Client: The target is a YchJ-like middle NTF2-like domain-containing protein from Cyanobacteriota.

Target sequence: MPGGFANATASDQQPCPCGGGCYGRCCAPMHRGERQALTAEQLMRSRYSAFVRGEVDYLLATHPEPGLGVVRRRRELQRSCRQLRWLGLTIREVRAGGPQDLEGIVRFEARHQGGVLRETSLFQRRDGRSDGAWLYIRALEEPFE

Starting antibody Fv, numbered sequentially along each chain: VH: QVQLVQSGAEVKKPGSSVKVSCKASGGSIINFAISWVRQAPGQGLEWMGWILPILVTRNYAQKFQGRVIITADESSNTAYMELNSLKSEDTAVYYCAKDPGYDSGGVLDSSPSHLDIWGQGTMVTVSS VL: DIVLTQTPLSLPVSLGDQASISCRSSQSSSSSSGNSRLHWYLQKPGQSPKLLIYKASNRASGVPDRFSGSGSGTDFTLKISRVEAEDLGVYFCSQASRDVTFTFGAGTKLELK

Structure prediction before any mutation:
């Protein structure tokens, strides 16, 4: 009984890189395609964990860039995930982006070995539909008052 | 100090594409952002877009959406701007310019701010 | 799009004059944290633009103290206390928008009378 599943559950019991508890109950279901992020913040956290874990297909699927070739985008993301060691995520502010919203804004700081990356991120529903998947759209300037 | 050196002048026909390179030295492009700005003869400056290589994110001015592709190759420390479907009004000098990167305080904002180092410019002439 | 209106478009001077250039934005350049998103550049004839002032009032490295920037909200000013020959050229202001786009003013040409 234990021997057949030990490798499948080991990473699930580790802390989630985003700080949201164990990986198996936090970001893993989204990385495995078992569910979609319910909020903009959850999408942001799952994308951070995807950068930490090298979940490149998840990063591609959650940030569409029409007009760019997928081979180039994959290569760029694979390289980015290998170059950086992320040390933690702090969510500073969340505006909207709830289960019923069409748009959300998340301001965060992501620490890595060379410094801190700061971003205010825009998230929107696919096709503007309330049942659409949350997607990362682009960075914004620091939040207005 | 970071320096940006661009590829040479190009003459293009309408309907074709151009790809301008911008090679960084004195620092890795993963540590800062690169913007592209153009200037038609006798005219002012027009921002086209940028790339933040650390997260592989980019954004374009609405005017160029669908025609411009900005990329970076960390292995060659080079950024690129490709402009498609060229017209005569695309005749301009094209500049790459650096947005400040990580400094001694170790913080990088992932949004465009100011452009502290500029390339020498690349003249692109579009004529039949 | 943000519109940046520079005045004057041409500024004739004598060497040693004080010069003042205005940039007015259609959108506030200040964030809730107090950061200004307005910057100034000089393009000398035949050269690439160079950063002079960032975030309204901060001089870039190597910029002489005769250059100063001021303003907030929608109204910004670049001043040169004593114009020198190397200051001649076209001055541009720029502003980053909330949507992470840049806009440049049309430019102010500082030239000899």
């Amino acid at each position: 009984m234990p021997g057949g599943f030990a490798n499948a559950t080991a990473s699930d019991q580790q802390p989630c890189p985003c700080g949201g508890g164990c990986y198996g109950r936090c970001c893993a279901p989204m990385h495995r395609g078992e569910r979609q992020a319910l909020t903009a913040e959850q999408l942001m956290r799952s994308r951070y964990s995807a950068f930490v874990r090298g979940e490149v297909d998840y990063l591609l699927a959650t940030h569409p860039e029409p007009g760019l070739g997928v081979v180039r985008r994959r290569r760029e993301l694979q390289r980015s995930c290998r170059q950086l060691r992320w040390l933690g995520l702090t969510i500073r502010e969340v505006r909207a982006g709830g289960p019923q919203d069409l748009e959300g804004i998340v301001r965060f700081e992501a620490r890595h070995q060379g410094g801190v990356l700061r971003e205010t991120s825009l998230f929107q529903r696919r096709d503007g539909r309330s049942d659409g998947a949350w997607l990362y759209i682009r960075a914004l300037e620091e939040p207005f008052e | 100090q970071v320096q940006l050196v661009q590829s040479g002048a190009e003459v293009k026909k309408p309907g074709s594409s151009v790809k301008v390179s911008c090679k960084a030295s004195g620092g890795s492009i993963i540590n800062f952002a690169i913007s592209w700005v153009r200037q038609a003869p006798g005219q002012g400056l027009e921002w086209m877009g940028w790339i933040l290589p650390i997260l592989v994110t980019r954004n374009y001015a609405q005017k160029f959406q669908g025609r411009v592709i900005i990329t970076a190759d960390e292995s060659s420390n080079t950024a690129y701007m490709e402009l498609n479907s060229l017209k005569s009004e695309d005749t301009a000098v094209y500049y790459c310019a650096k947005d400040p990167g990580y400094d001694s305080g170790g913080v990088l904002d992932s949004s465009p701010s100011h452009l502290d180092i500029w390339g020498q410019g690349t003249m692109v002439t579009v004529s039949s | 799009d943000i519109v940046l209106t520079q005045t004057p478009l041409s500024l004739p001077v004598s060497l040693g004059d004080q010069a003042s250039i205005s940039c007015r934005s259609s959108q506030s350049s200040s964030s809730s944290s107090g950061n200004s998103r307005l910057h100034w550049y000089l393009q000398k004839p035949g050269q690439s633009p160079k950063l002079l002032i960032y975030k309204a009032s901060n001089r870039a490295s190597g910029v002489p103290d005769r250059f100063s920037g001021s303003g907030s909200g929608t109204d910004f000013t670049l001043k040169i206390s004593r114009v020198e020959a190397e200051d001649l050229g076209v001055y541009f202001c720029s502003q980053a928008s909330r949507d992470v786009t840049f806009t440049f003013g049309a430019g102010t040409k500082l030239e000899l009378k």

Consultant: All the structures and binding effects we discuss are computed predictions, not measurements.

Client: Would heavy-chain I54->L + L55->G outcompete the starting design?

Consultant: No, it is predicted to lose badly, with no reliable binding pose. In CDR-H2, I54 packs against target L84, H112 and L117 and hydrogen-bonds to the S80 backbone, while L55 covers target F51, W86 and L117. Glycine probably leaves that hydrophobic patch exposed, though either mutation could be responsible.

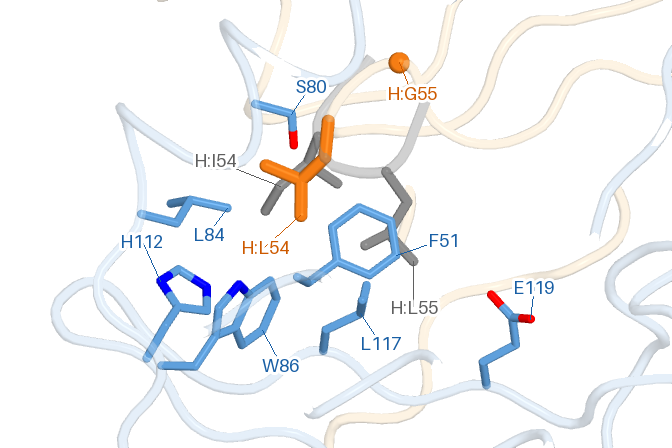
Heavy-chain I54->L + L55->G overlaid on the parent pose near target F51, W86 and L117, with old side chains gray, new ones orange and target residues blue. Dashes in these pictures mark polar contacts in a single prediction; only those that persist from model to model count as bonds in the text.

Client: Does heavy-chain R58->N + light-chain S32->A weaken or strengthen the grip?

Consultant: It weakens the predicted grip greatly, and no convincing pose emerges. R58 in CDR-H2 forms salt bridges with target E65 and E76 and rests against L68, whereas S32 in CDR-L1 only grazes target P143 and E145. Losing the positive charge is the likelier cause.

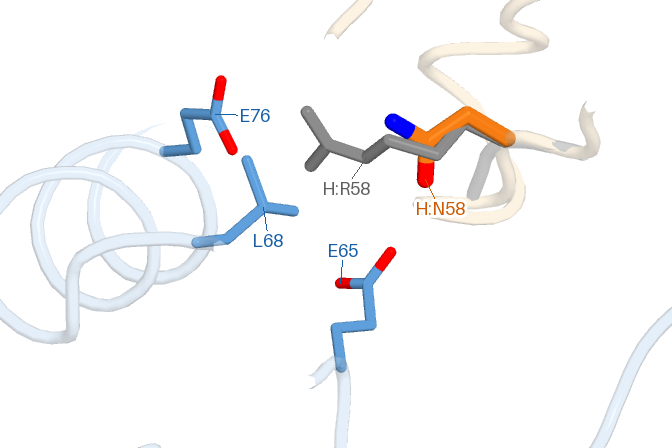
Heavy-chain R58->N overlaid on the parent pose beside target E65, L68 and E76.

Client: Would heavy-chain I30->L + S110->D be a step backward?

Consultant: Yes, predicted binding worsens sharply, leaving the pose uncertain. I30 in CDR-H1 has no lasting target contact, but S110 in CDR-H3 hydrogen-bonds to the target's R118 backbone and to E119. Aspartate there would plausibly repel E119, although this pair doesn't isolate it.

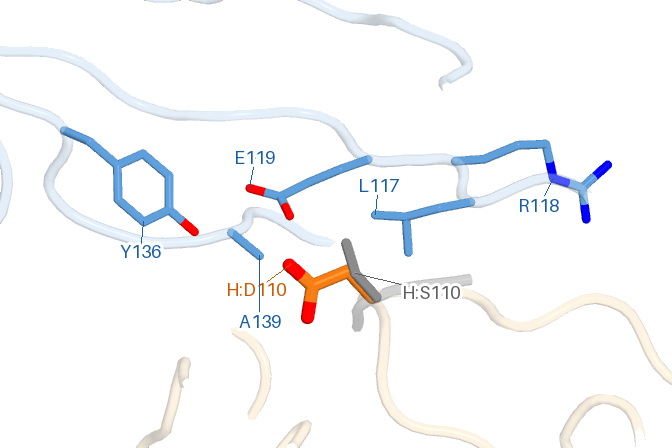
Heavy-chain S110->D near target R118 and E119.

Client: Is heavy-chain G106->F likely to be harmful?

Consultant: Yes, very harmful in the predictions, which find no dependable pose. G106 in CDR-H3 pairs its backbone with that of target V116. Phenylalanine may crowd this strand or disfavor a loop shape that glycine allows.

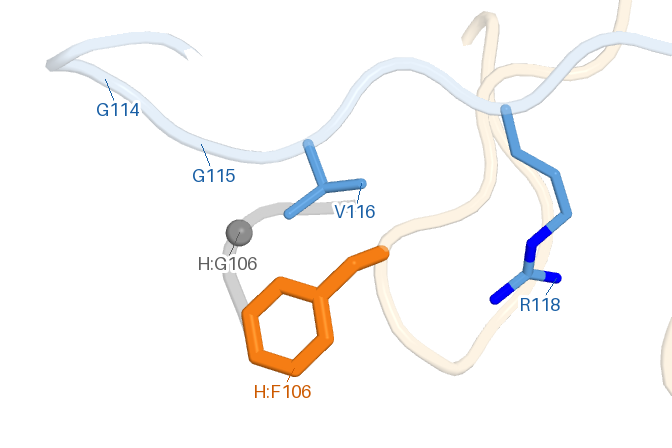
Heavy-chain G106->F overlaid on the parent pose near target G115 and V116.

Client: Should heavy-chain R58->G + light-chain S32->A be avoided?

Consultant: Yes, predicted binding drops steeply, again without a clear pose. Like asparagine, glycine cannot replace the salt bridges to target E65 and E76. Both variants also carry S32->A, however, so its share remains unknown.

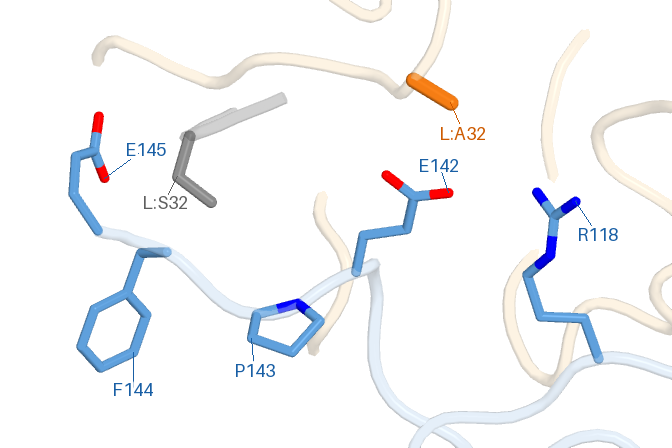
Light-chain S32->A overlaid on the parent pose near target P143 and E145.

Client: Would heavy-chain L55->G + light-chain R98->Y beat the parent sequence?

Consultant: No, it is expected to fall far behind, with no settled pose. Glycine again removes the side chain covering target F51, W86 and L117. R98 in CDR-L3 pairs backbones with target E141 and leans on F144, and tyrosine might disturb that, but L55->G could be enough on its own.

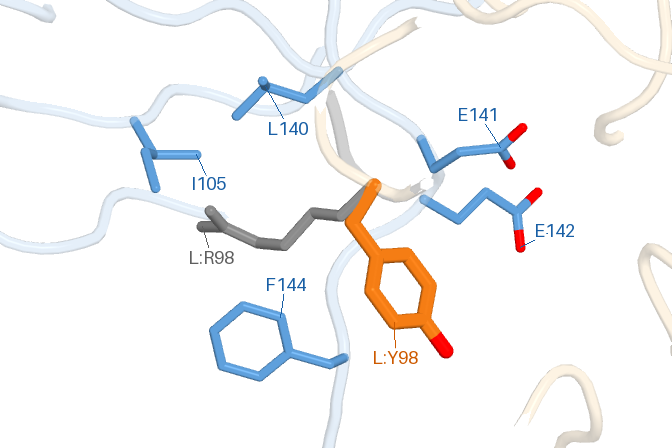
Light-chain R98->Y overlaid on the parent pose near target E141 and F144.

Client: What does light-chain R98->L + V100->S do to the grip?

Consultant: It weakens it severely in the model, and no credible pose remains. These CDR-L3 residues hold the target's C-terminal stretch, R98 at E141 and F144, and V100 at A139 and L140. Removing a positive charge near an acidic tail and shrinking a hydrophobic contact could each hurt. The parent sequence is still the starting design.

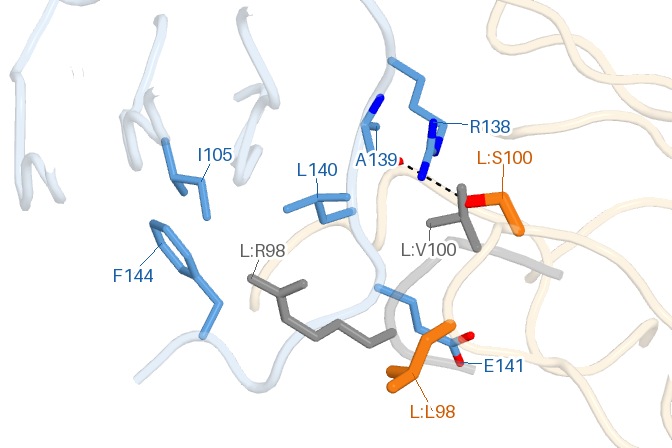
Light-chain R98->L + V100->S near target A139, L140, E141 and F144.

Client: Would heavy-chain P53->A + V107->T be a step backward?

Consultant: No, it is a predicted step forward, and both mutations enter the parent sequence. Position 53 in CDR-H2 has no stable target contact before or after, and position 107 in CDR-H3 still just brushes target V116 and R118. Heavy-chain Y102 gains packing against target G114, but the contacts explain little and neither mutation can be credited alone.

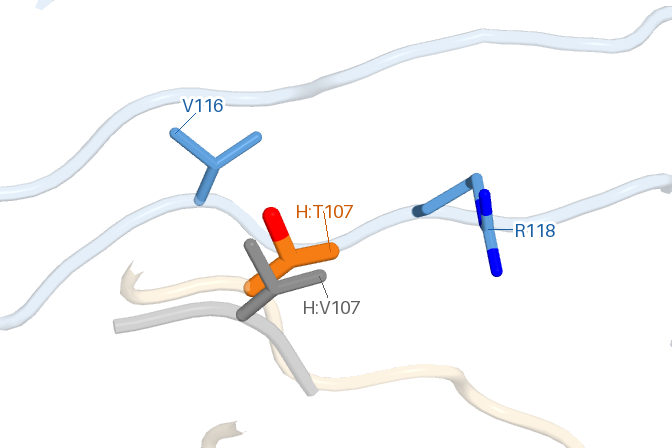
Heavy-chain V107->T beside target V116 and R118.

Client: Is light-chain A96->V likely to hurt binding?

Consultant: No, it is predicted to be neutral, so the parent sequence stays. In CDR-L3, valine packs against target E141, which alanine hardly reaches, while heavy-chain Y102 loses its contact with target G114. Extra hydrophobic bulk against a charged residue seems to offer little.

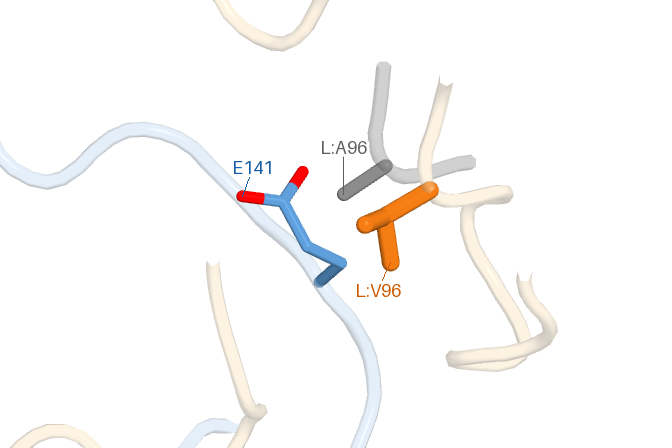
Light-chain A96->V beside target E141.

Client: Should light-chain S32->D be avoided?

Consultant: Not necessarily; predicted binding is about the same, and it isn't carried forward. In the current parent sequence, S32 makes a backbone hydrogen bond with target P143. Aspartate keeps no regular contact, and heavy-chain E74 loses its packing on target Q83. These contacts appear dispensable, which strengthens the suspicion that R58 mattered more in the earlier pairs.

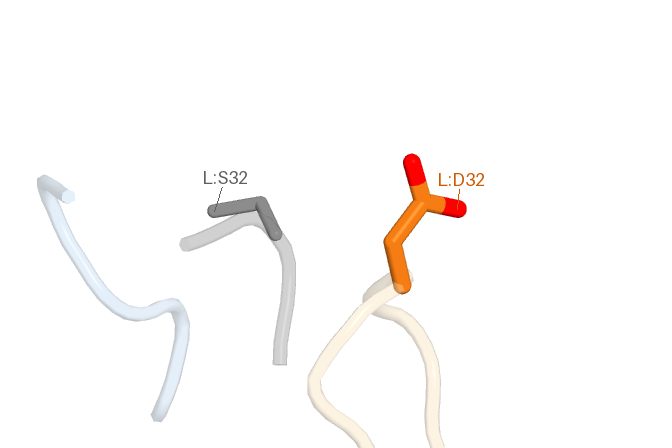
Light-chain S32->D with the old binder overlaid on the new pose, and no target residue close enough to draw.

Client: Would heavy-chain L55->K outcompete the parent sequence?

Consultant: Yes, the predictions say it would, and it becomes the new parent sequence. Lysine keeps leucine's packing on target F51 and L117, gives up W86, and adds a salt bridge with target E119. Heavy-chain Y102 also loses its contact with target G114. Lysine's long hydrocarbon stem probably supplies the cover that glycine cannot, while its charged tip reaches the acid nearby.

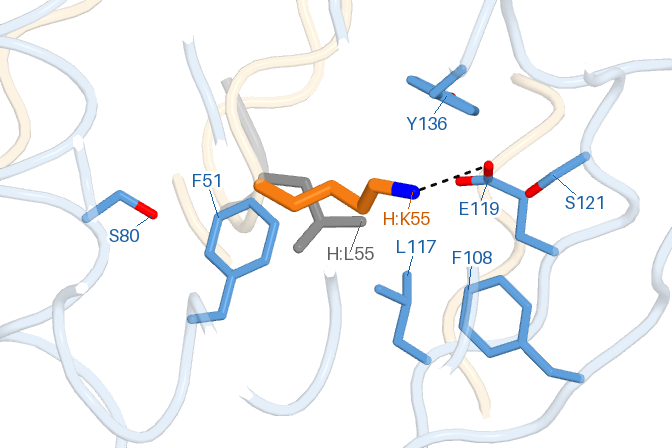
Heavy-chain L55->K near target F51, L117 and E119.

Client: Does heavy-chain R58->I + Y102->D loosen or tighten the grip?

Consultant: It loosens the modelled grip drastically, with no trustworthy pose. Isoleucine cannot form salt bridges with target E65 and E76. Y102 in CDR-H3 hydrogen-bonds to target H112 and lies against G115, which the shorter aspartate may not reach. Either loss could account for the result.

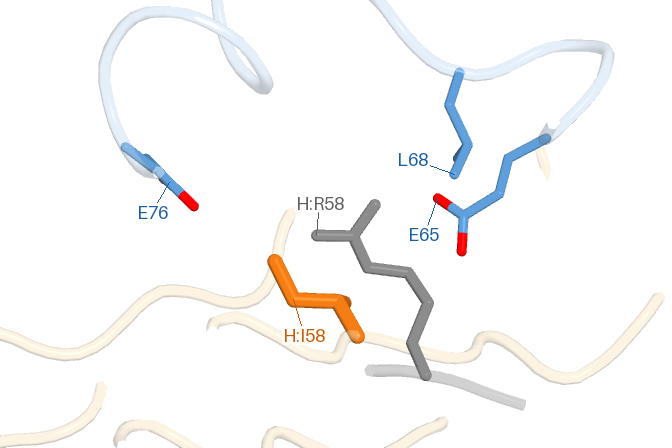
Heavy-chain R58->I near target E65, L68 and E76.

Client: Would heavy-chain L108->Y set the binder back?

Consultant: Yes, predicted binding worsens. Tyrosine keeps this CDR-H3 position's backbone bonds to target V116 and R118 and its packing on L117. It adds a hydrogen bond to target H112 and packing on H112, G115 and V116.

Elsewhere, heavy-chain I30 and T107 and light-chain V100 gain contacts with target S80, V116 and A139, respectively. But heavy-chain I54 loses target L117, heavy-chain E74 loses target Q83, and heavy-chain E82 loses its salt bridge with target R72. The larger ring may shift the whole fit, costing more than it gains.

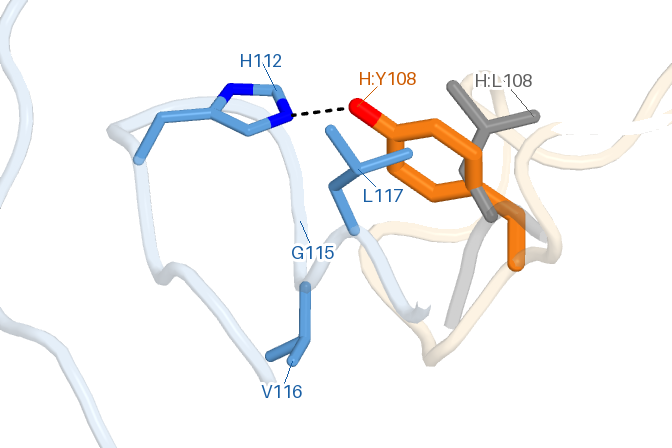
Heavy-chain L108->Y near target H112, G115, V116 and L117.

Client: Is heavy-chain S110->D + light-chain S97->R likely to be harmful?

Consultant: Yes, the predicted harm is large, and the pose is unresolved. S97 in CDR-L3 scarcely meets target E141, while S110 hydrogen-bonds to target R118 and E119. Both variants with S110->D fare badly, consistent with repulsion from E119, though a bulky arginine could also contribute here.

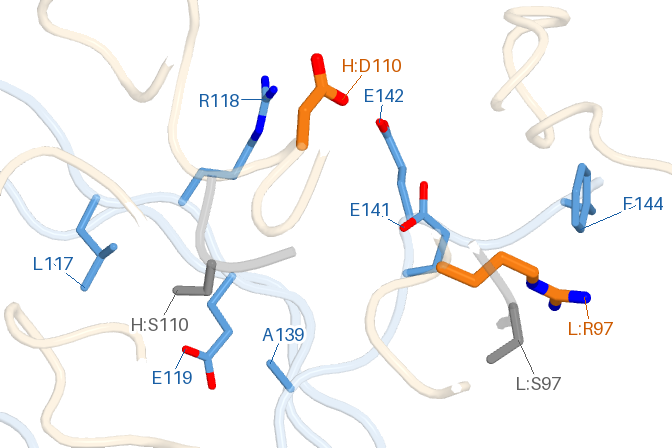
Heavy-chain S110->D + light-chain S97->R overlaid on the parent pose near target R118, E119 and E141.

Client: Which design is best overall?

Consultant: The one carrying heavy-chain P53->A + L55->K + V107->T. It is predicted to bind far better than the starting design, with a confidently modelled interface.

Its sequence is: VH: QVQLVQSGAEVKKPGSSVKVSCKASGGSIINFAISWVRQAPGQGLEWMGWILAIKVTRNYAQKFQGRVIITADESSNTAYMELNSLKSEDTAVYYCAKDPGYDSGGTLDSSPSHLDIWGQGTMVTVSS VL: DIVLTQTPLSLPVSLGDQASISCRSSQSSSSSSGNSRLHWYLQKPGQSPKLLIYKASNRASGVPDRFSGSGSGTDFTLKISRVEAEDLGVYFCSQASRDVTFTFGAGTKLELK

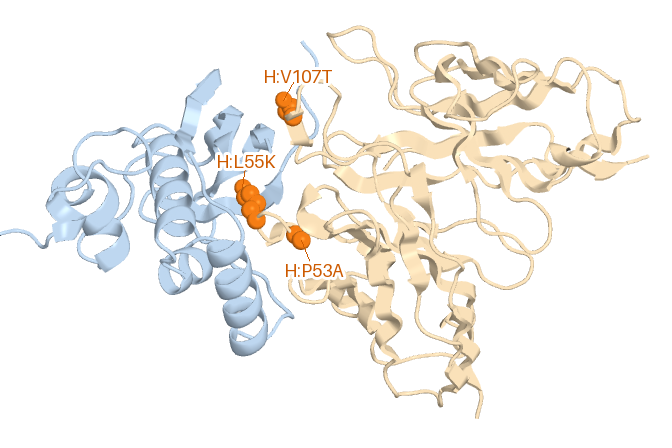
The whole final complex, with the target pale blue, the binder pale orange and side chains that differ from the start as orange spheres.

Client: What does this target want from a binder?

Consultant: The predictions favor a CDR-H3 that pairs backbones with target V116 and R118, using glycine at heavy-chain 106, leucine at 108 and a small, neutral hydrogen-bonding serine at 110. Heavy-chain Y102 meets target H112, and heavy-chain D109 pairs with the charge of target R118.

In CDR-H2, they favor hydrophobic I54, a long, positive K55 spanning target F51, L117 and E119, and R58 facing target E65 and E76. Heavy-chain A53 and T107 are favored as a pair. On the light chain, R98, D99 and V100 hold the target stretch from R138 to E141, while positions 32 and 96 tolerate the single mutations tried.

The predictions argue against aromatic bulk at heavy-chain 106 or 108. Less certainly, because the evidence comes from paired mutations, they disfavor glycine at heavy-chain 55, an acid at heavy-chain 110, and losing the arginine at heavy-chain 58 or light-chain 98.